# A Nanobody Against an S24/S26 Peptidase-Domain Protein, One Question at a Time

## The two chains and the site

Target, a Peptidase S24/S26A/S26B/S26C domain-containing protein: MSDLDTPQEIFNTNCSTNSEPFALQNLGKYMIPEFSENCIVIIDPSMKIHNHAYTVVRYDMEIYFRQYIERGSRKFLICLNTQYDDIELKGEFTVVGCVIQQKQRKQKPLHYYHLNTSTKEMSFSASGTLKNNKEKQL

Binder at the outset, a nanobody: QVQLVETGGGLVQAGGSLRLSCATSGFPLSPLVMGWYRQAPGKERELVASISTGGRTNYADSVKGRFTISRDNAKNTISLEMNSLKPDDTAVYYCNIGKFGGLALLNWGQGTQVTVSS

The two are predicted to dock like this:
């Protein structure tokens, strides 16, 4: 067994002072098909940004809802909707938070973070999943 | 959770003035745009005024020249000076952060009632 799988990024959720999860409505089409127009996203400001995270970021006096991608030392904000251009982060940026859940009208929430009950470690999945076995950390 | 607290409403006669205040907390960044909204009974919530971190303002046509929005970024507060009030201004007034990056905050405060008697 020499398969050296790179593990999913493992990280702790942190509670920062006065920073609790909050809800935003997605009004744009930049993140379809994963995030449809008018879906609700739950943003956790205490979640540290990590590769592949869905995130809200301030950069160059603008705010973006994008997927954060690292390619070597270079960092990008990626639109899931391929009709729009990606943005390379070439300087200071500020993380508002990471998306931990989404909810569409009349549907159960989809979760992006899963708690491993054996190791107590949180992992990320880029495809939202229903809660169907163990409780997930919000 | 993001919290928004509106104060300063009340009952006032037509032609009178009120000053509303809004305190925000729990948002990790200073919002680029903040605004005042109002909702009269049976009507949808509408934008009344907005202000950017740089101080640029926008007003609904119905309030231009009568209302003034202002912002104190250090205190995370905005205010709405309302002059020459009309019965049509009667509504619950709410503050919120403006749309940003194709997103809108769903959290709202309780609002503050403004009632303008004729």
């Amino acid at each position: 067994m020499s398969d050296l799988d790179t593990p999913q990024e493992i990280f702790n959720t942190n509670c920062s002072t006065n920073s609790e999860p909050f809800a935003l409505q997605n009004l744009g089409k930049y993140m379809i098909p994963e995030f449809s127009e008018n879906c609700i996203v739950i943003i956790d400001p205490s979640m540290k940004i990590h590769n592949h995270a869905y995130t809200v970021v301030r950069y160059d006096m603008e705010i973006y809802f994008r997927q954060y991608i690292e390619r070597g030392s270079r960092k990008f904000l990626i639109c899931l909707n391929t009709q729009y251009d990606d943005i390379e982060l070439k300087g200071e940026f500020t993380v508002v938070g990471c998306v931990i859940q989404q909810k569409q009208r009349k549907q159960k929430p989809l979760h992006y973070y899963h708690l491993n009950t054996s190791t107590k470690e949180m992992s990320f999945s880029a495809s939202g999943t229903l809660k169907n076995n163990k409780e997930k950390q919000l | 959770q993001v919290q928004l607290v509106e104060t300063g409403g009340g009952l006032v006669q037509a032609g009178g003035s009120l000053r509303l205040s809004c305190a925000t907390s729990g948002f990790p960044l200073s919002p680029l745009v903040m605004g005042w909204y109002r909702q009269a009974p049976g009507k949808e919530r509408e934008l009344v005024a907005s202000i950017s971190t740089g101080g640029r303002t926008n007003y609904a046509d119905s309030v231009k020249g009568r209302f003034t929005i202002s912002r104190d970024n250090a205190k995370n507060t905005i205010s709405l000076e309302m002059n020459s009030l009309k019965p049509d201004d009667t509504a619950v007034y709410y503050c919120n952060i403006g749309k940003f990056g194709g997103l809108a905050l769903l959290n709202w405060g309780q609002g503050t009632q403004v009632t303008v008697s004729s």

Numbering simply runs along each chain as shown. Every structure here is predicted, and each verdict on binding is judged from the interface in those models, not from an experiment. Whether any of these designs really binds is unknown.

Look first at the target's surface. One strand and the loop after it, Phe22 to Gly28, run through the site. Around them lie greasy residues, Ile40, Val56, Ile63, Phe65 and Val96, with Arg58 and Glu62 bringing charge.

Now the starting binder. Its CDR3 lines up along that strand: the backbones of Gly102, Ala104 and Leu106 hydrogen-bond with the target's Leu27 and Gly28, Gln25, and Ala23. Leu103 reaches the target's Leu24, Asn26, Val56 and Phe65. From CDR1, Phe27 and Pro28 rest on the target's Phe22, while Leu29 and Leu32 lie near its Arg58. This design is our first incumbent, the best so far, and each variant is built on the incumbent of its moment.

## CDR3 and CDR1 against the strands

Say we engineer arginine in place of the binder's Phe100, in CDR3. Gain, loss, or no real change in binding?

Prediction: Loss. The incumbent stays. Phe100 lies against the target's Leu24 and Ile63, both greasy. The model gives no trustworthy placement for the variant, so there are no new contacts to read. Giving up an aromatic ring's greasy contact may be the cost, but that is only an inference.

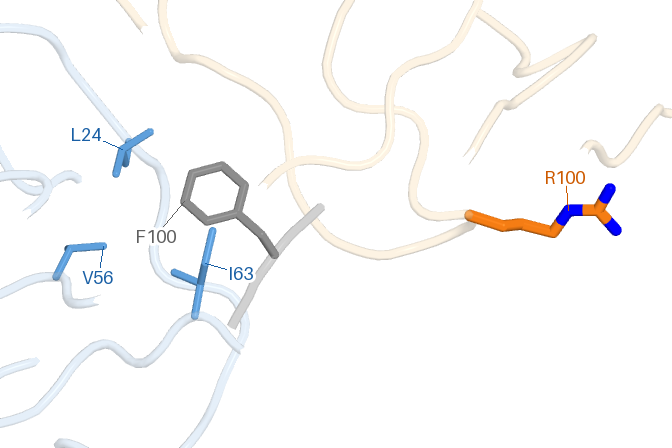
Close-up of arginine in place of Phe100, laid onto the earlier design's pose, with the old side chain gray, the new one orange, and the target's Leu24, Val56 and Ile63 blue. Only one of the repeated predictions is pictured each time, with dashes for its possible hydrogen bonds; the text counts only contacts that most of the models share.

Do leucine in place of Pro31 (CDR1) and isoleucine in place of Ala104 (CDR3), made together, weaken or strengthen binding to the target?

Prediction: They strengthen it, by a large margin, and both changes carry forward. Pro31 only grazes the target's Arg58; Leu31 settles against Thr94 and Val96. Ile104 keeps the backbone pairing with the target's Gln25 and covers Gln25 as well as Leu27. Larger greasy side chains probably help here, though the pair cannot be split into shares.

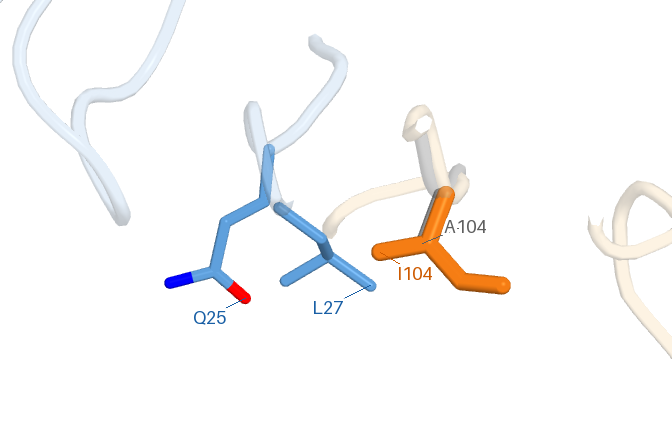
Close-up of isoleucine in place of Ala104, with the target's Gln25 and Leu27.

Relative to the incumbent, is the variant with tyrosine in place of Phe100 a tighter or a looser binder?

Prediction: Neither; the two match, and the incumbent stays. In this incumbent, Phe100 lies against the target's Glu62. Tyr100 makes only light contact with Glu62 and Ile63. Tyrosine is still an aromatic ring, with one hydroxyl added, which may be why so little changes.

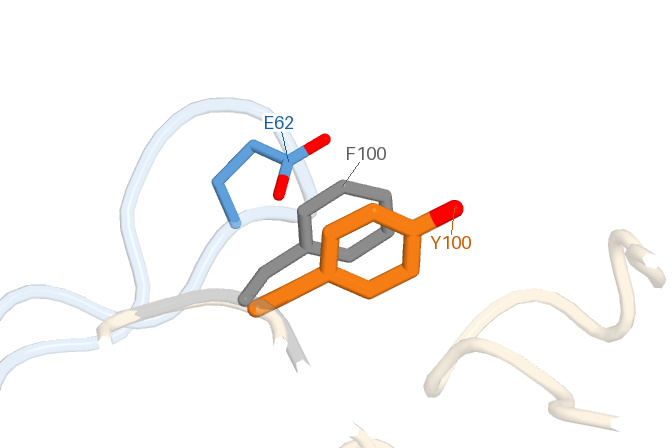
Close-up of tyrosine in place of Phe100, with the target's Glu62.

Say we engineer three changes at once: phenylalanine in place of Leu32 and aspartate in place of Val33, both in CDR1, and arginine in place of Gly54, in CDR2. Gain, loss, or no real change?

Prediction: Gain, and all three carry forward. Leu32 touches the target's Val96; Phe32 meets Phe22, Ile63 and Val96. Val33 offers Arg58 nothing, whereas Asp33 forms a salt bridge with it. Arg54 finds no steady partner yet. Opposite charges at Arg58 and a broader greasy contact plausibly share the credit, in proportions we cannot tell.

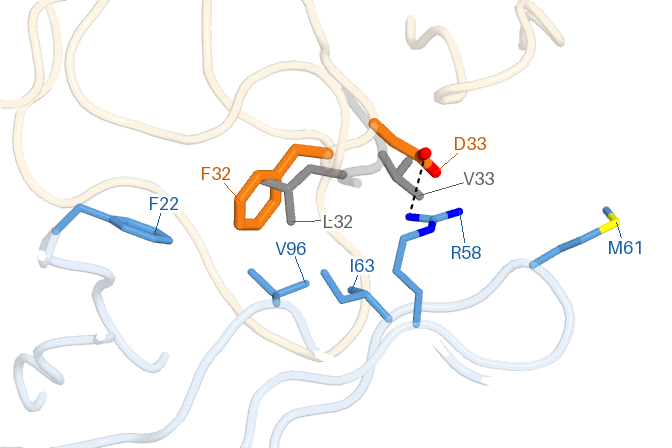
Close-up of phenylalanine in place of Leu32 and aspartate in place of Val33, with the target's Phe22, Arg58, Met61, Ile63 and Val96.

## Around Arg58 and Phe22

Does valine in place of the binder's Thr53, in CDR2, weaken or strengthen binding?

Prediction: Neither; it is steady, and the incumbent stays. Thr53 is only near the target's Arg58, while Val53 lies against it. The backbone of Leu31 also gains a hydrogen bond to Arg58, but the backbone pairing between Gly101 and the target's Ile63 disappears. Those shifts may simply cancel.

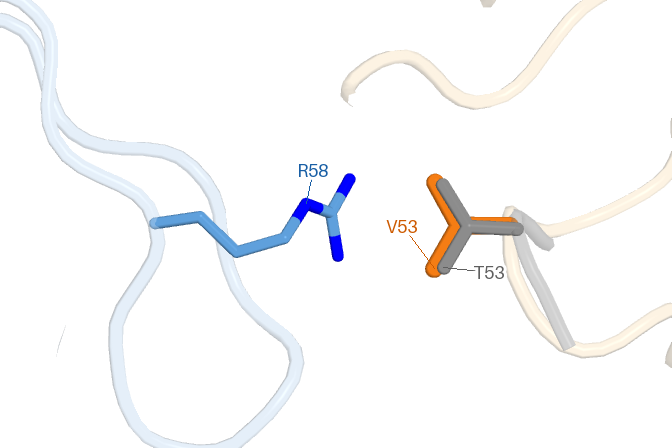
Close-up of valine in place of Thr53, with the target's Arg58.

Relative to the incumbent, is the variant with lysine in place of Pro28, in CDR1, tighter or looser?

Prediction: Looser, so the incumbent stays. Pro28 rests on the target's Phe22. Lys28 leaves that ring and has only slight contact with Asn18. The Gly101 pairing with Ile63 goes too, although the backbone of the binder's Gln1 picks up a hydrogen bond to Glu20. A charged side chain is likely a poor substitute for proline beside an aromatic ring.

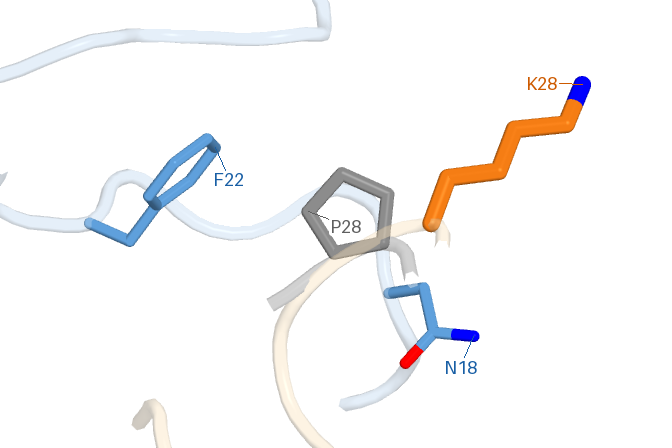
Close-up of lysine in place of Pro28, with the target's Asn18 and Phe22.

Say we engineer valine in place of Leu31, asparagine in place of Ile97 and lysine in place of Leu106, the last two in CDR3. Gain, loss, or no real change?

Prediction: Loss, and a large one; nothing carries forward. Val31 has only a faint hold on the target's Arg58 and Val96, and Asn97 has no steady contact. Lys106 still reaches Ala23 and Ile40 but no longer Gln25. The whole pose shifts, and Phe32 leaves Ile63 and Val96 for Leu24. Polar or charged groups on a greasy surface could be to blame, but which change matters most is open.

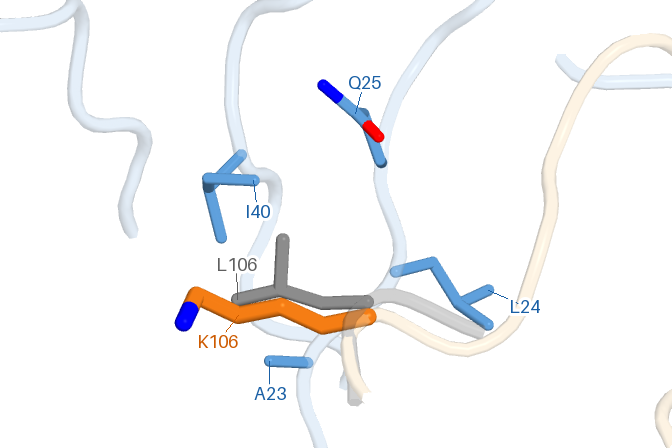
Close-up of lysine in place of Leu106, with the target's Ala23, Leu24, Gln25 and Ile40.

Do leucine in place of Gly26 and tyrosine in place of Phe32, both in CDR1, weaken or strengthen binding?

Prediction: They weaken it, by a large margin, and the incumbent stays. Phe32 had held the target's Phe22, Ile63 and Val96; Tyr32 holds nothing steadily, and neither does Leu26. The pose moves, taking Phe27 and Pro28 off Phe22 and Leu31 off Val96. The added hydroxyl at 32 or the added bulk at 26 might be responsible; this variant cannot say which.

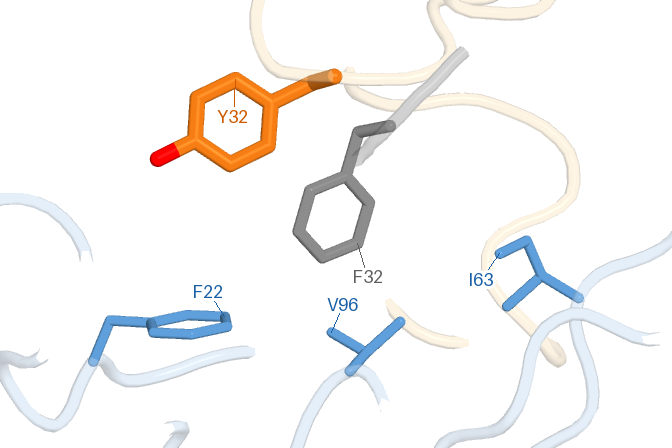
Close-up of tyrosine in place of Phe32, with the target's Phe22, Ile63 and Val96.

## The middle of CDR3

Relative to the incumbent, is a variant with phenylalanine in place of Leu31, methionine in place of Gly102 and phenylalanine in place of Leu103 tighter or looser?

Prediction: Looser, and the incumbent stays. Locally, the new rings touch more: Phe31 adds the target's Arg58 and Thr94, and Phe103 adds Asn26. Met102 keeps its backbone pairing with Leu27 but loses Gly28. Yet the pose shifts, breaking the salt bridge between Asp33 and Arg58 and parting Phe32 from Ile63. Extra bulk may be displacing better contacts, though no single change can be blamed.

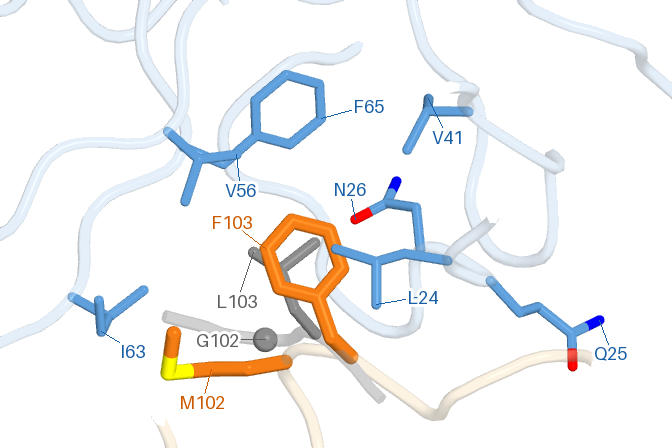
Close-up of phenylalanine in place of Leu103 and methionine in place of Gly102, with the target's Leu24, Gln25, Asn26, Val41, Val56, Ile63 and Phe65.

Say we engineer glutamine in place of Leu31, glutamate in place of Ile97 and tyrosine in place of Leu106. Gain, loss, or no real change?

Prediction: Loss, again a large one, with nothing carried forward. Gln31 still touches the target's Val96, and Tyr106 covers Ala23, Leu24, Gln25 and Ile40, more than leucine did. Glu97 comes only lightly near Ile63, and Gly101 loses its pairing there. The contacts do not account for so large a drop; a negative charge beside greasy residues is one possible reason.

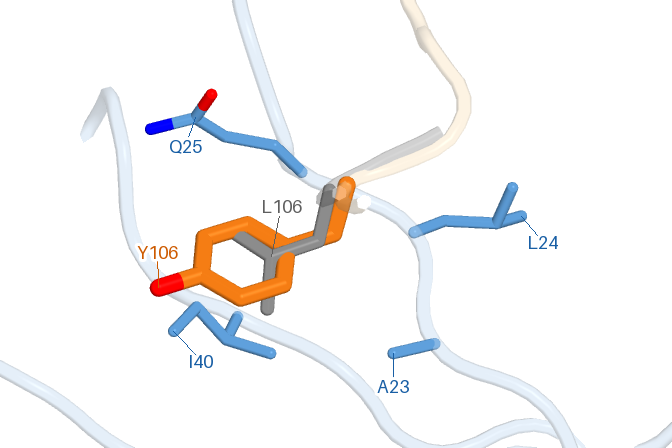
Close-up of tyrosine in place of Leu106, with the target's Ala23, Leu24, Gln25 and Ile40.

Do phenylalanine in place of Gly26 and methionine in place of Leu103 weaken or strengthen binding?

Prediction: They weaken it, by a large margin, and the incumbent stays. Met103 keeps all of leucine's partners on the target, Leu24, Val56 and Phe65. Phe26 merely skims Glu20. The pose shifts, Pro28 and Phe32 come away from Phe22, and the Asp33 salt bridge with Arg58 is lost. Bulk in place of glycine is the likelier suspect, given how little changes around 103, but the two are not separated.

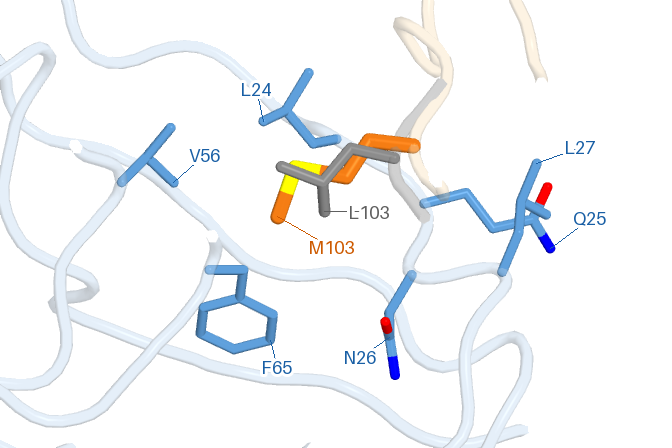
Close-up of methionine in place of Leu103, with the target's Leu24, Gln25, Asn26, Leu27, Val56 and Phe65.

Relative to the incumbent, is the variant with arginine in place of Leu103 tighter or looser?

Prediction: Looser, and here one change stands alone. The incumbent stays. Arg103 abandons the target's Leu24, Val56 and Phe65 and turns up against Tyr30. The backbone pairing slides by one residue: 103 now pairs with Leu27 in place of 102, and 105 with Gln25 in place of 104. A charged side chain probably cannot settle among those greasy residues.

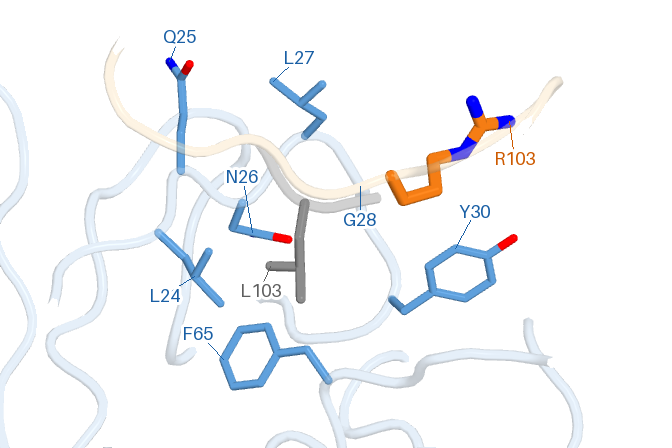
Close-up of arginine in place of Leu103, with the target's Leu24, Gln25, Asn26, Leu27, Gly28, Tyr30 and Phe65.

## CDR3 and CDR1 together

Say we return to position 100 and engineer arginine in place of Phe100 into the present incumbent. Gain, loss, or no real change?

Prediction: Gain, and the change carries forward. The same substitution lost in the starting design, where Phe100 lay against the target's Leu24 and Ile63. In this incumbent Phe100 has only light contact with Glu62 and Ile63, and Arg100 forms a salt bridge with Glu62. Opposite charges likely pay here because there is less greasy contact to give up. Arg54 now also reaches Met61, and Lys99 reaches Leu27.

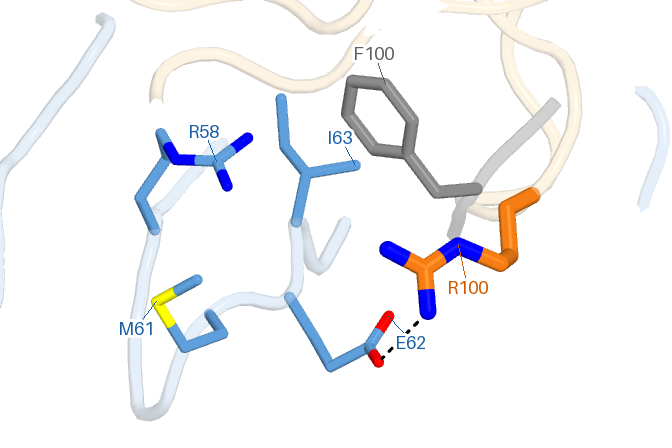
Close-up of arginine in place of Phe100, with the target's Arg58, Met61, Glu62 and Ile63.

Do serine in place of Gly26, alanine in place of Gly101 and tyrosine in place of Leu106 weaken or strengthen binding?

Prediction: They weaken it, and the incumbent stays. Tyr106 keeps the backbone pairing with the target's Ala23 and the contact with Ile40, and Ala101 even gains Ile63. But Ser26 touches nothing steadily, Phe27 and Pro28 leave Phe22, and Leu31 leaves Thr94. The lost greasy contact at Phe22 fits the decline, without showing which change causes it.

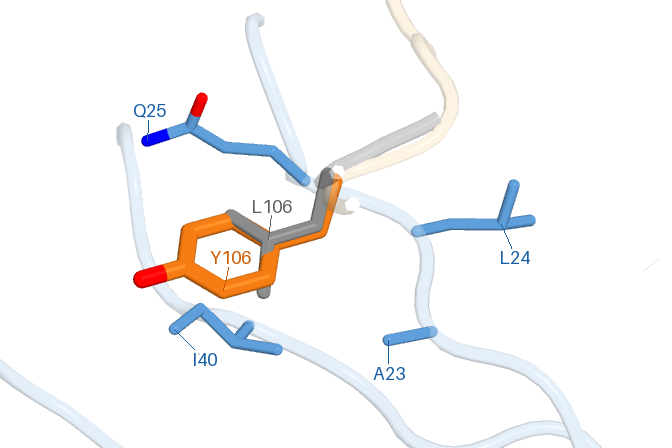
Close-up of tyrosine in place of Leu106, with the target's Ala23, Leu24, Gln25 and Ile40.

Relative to the incumbent, is a variant with asparagine in place of Asp33, alanine in place of Arg100 and threonine in place of Ile104 tighter or looser?

Prediction: Looser, so the incumbent stays. Asn33 is only close to the target's Arg58, and Ala100 swaps Glu62 for Ile63, so both salt bridges vanish. Thr104 keeps its backbone pairing with Gln25 but covers only Leu27. Losing two charge pairs is a reasonable explanation, with the smaller contact at 104 perhaps adding to it.

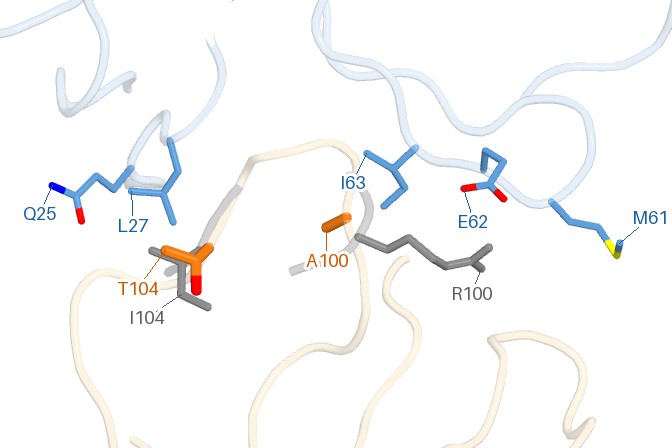
Close-up of threonine in place of Ile104 and alanine in place of Arg100, with the target's Gln25, Leu27, Met61, Glu62 and Ile63.

Say we engineer phenylalanine in place of Leu31 and proline in place of Arg100. Gain, loss, or no real change?

Prediction: Loss, and the incumbent stays. Phe31 reproduces leucine's contacts, a backbone hydrogen bond to the target's Arg58 and cover over Thr94 and Val96. Pro100 is uncharged and has only a weak touch on Glu62. The missing salt bridge is the likelier cause, though the two changes arrive together.

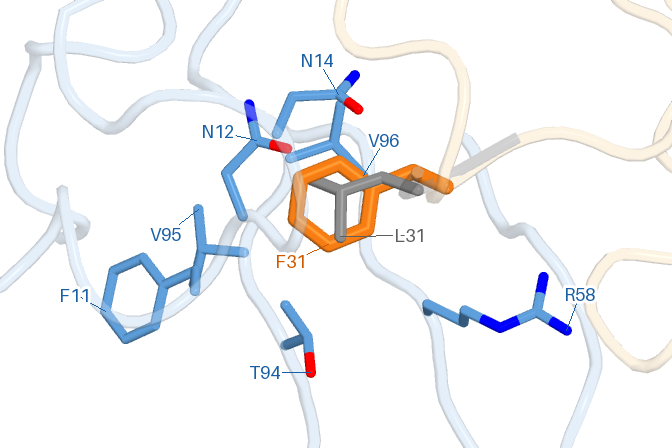
Close-up of phenylalanine in place of Leu31, with the target's Phe11, Asn12, Asn14, Arg58, Thr94, Val95 and Val96.

Do threonine in place of Pro28, proline in place of Leu31 and proline in place of Lys99 weaken or strengthen binding?

Prediction: They weaken it, and the incumbent stays. Thr28 trades the target's Phe22 for a glancing contact with Asn18. Pro31 keeps Val96 but loses Thr94 and the backbone hydrogen bond to Arg58. Pro99 no longer meets Leu27. Less contact at all three positions fits the result, but their shares are unknown.

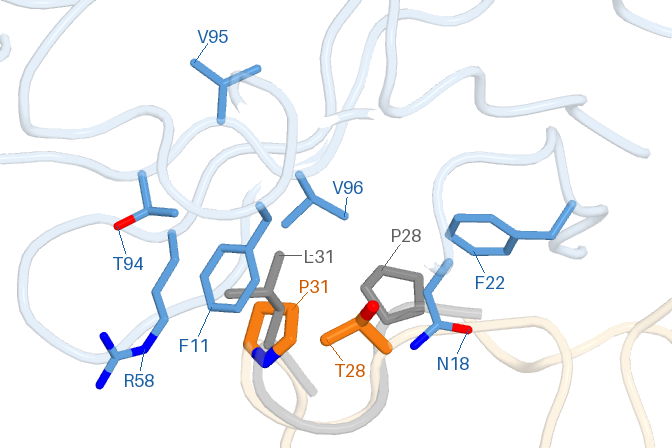
Close-up of proline in place of Leu31 and threonine in place of Pro28, with the target's Phe11, Asn18, Phe22, Arg58, Thr94, Val95 and Val96.

Relative to the incumbent, is a variant with threonine in place of Pro28 and alanine in place of Leu106 tighter or looser?

Prediction: Neither; the two match, and the incumbent stays. Thr28 again leaves the target's Phe22, for light contact with Thr17 and Asn18, while the backbone of Gly26 gains a hydrogen bond to Asn18. Ala106 keeps its backbone pairing with Ala23 and still meets Ala23, Leu24 and Ile40. A small greasy side chain may be enough there.

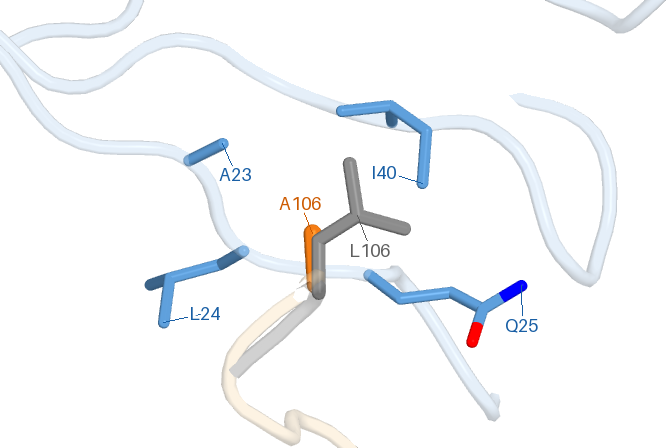
Close-up of alanine in place of Leu106, with the target's Ala23, Leu24, Gln25 and Ile40.

## The whole interface

The incumbent that gained Arg100 is therefore the overall best, predicted to bind far better than the starting design. It carries Leu31, Phe32, Asp33, Arg54, Arg100 and Ile104.

Best design: QVQLVETGGGLVQAGGSLRLSCATSGFPLSLFDMGWYRQAPGKERELVASISTRGRTNYADSVKGRFTISRDNAKNTISLEMNSLKPDDTAVYYCNIGKRGGLILLNWGQGTQVTVSS

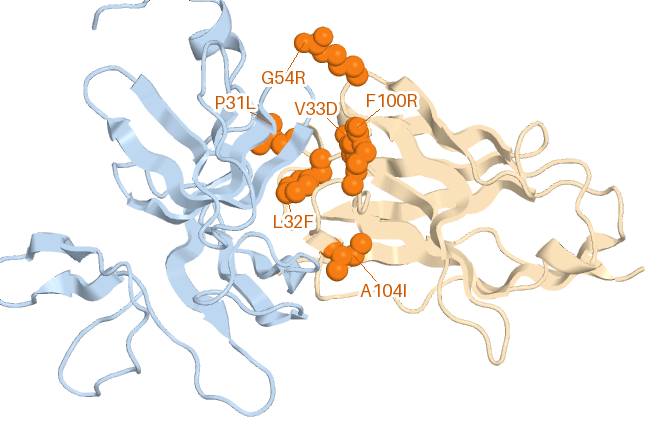
The whole final complex, target pale blue and binder pale orange, with the side chains that differ from the start shown as orange spheres.

## What this target wants from a binder

The predictions favor a CDR3 that pairs backbone to backbone with the target's strand, through 102, 104 and 106. Between those, position 103 wants leucine against Leu24, Val56 and Phe65. Arginine there loses on its own; phenylalanine and methionine appear only in losing combinations. Isoleucine suits 104. At 106, alanine looks tolerable, lysine looks risky, and tyrosine remains in doubt, since it keeps its contacts but appears only in variants that lose.

In CDR1, the predictions favor greasy side chains at 31 and 32, with leucine and phenylalanine the best seen, facing Thr94 and Val96, and Phe22, Ile63 and Val96. Near Phe22, lysine at 28 is best avoided, while threonine may pass. Glycine at 26 looks worth keeping: leucine, phenylalanine and serine there each come with a loss, and each time Pro28 leaves Phe22, though other changes are always present.

Charge is favored where it meets its opposite: aspartate at 33 for Arg58, arginine at 100 for Glu62. The two outcomes for arginine at 100 carry the wider lesson, that a side chain's predicted worth depends on what the residue it replaces is already doing. Elsewhere, the predictions advise against putting charge or extra bulk into greasy contacts that already fit.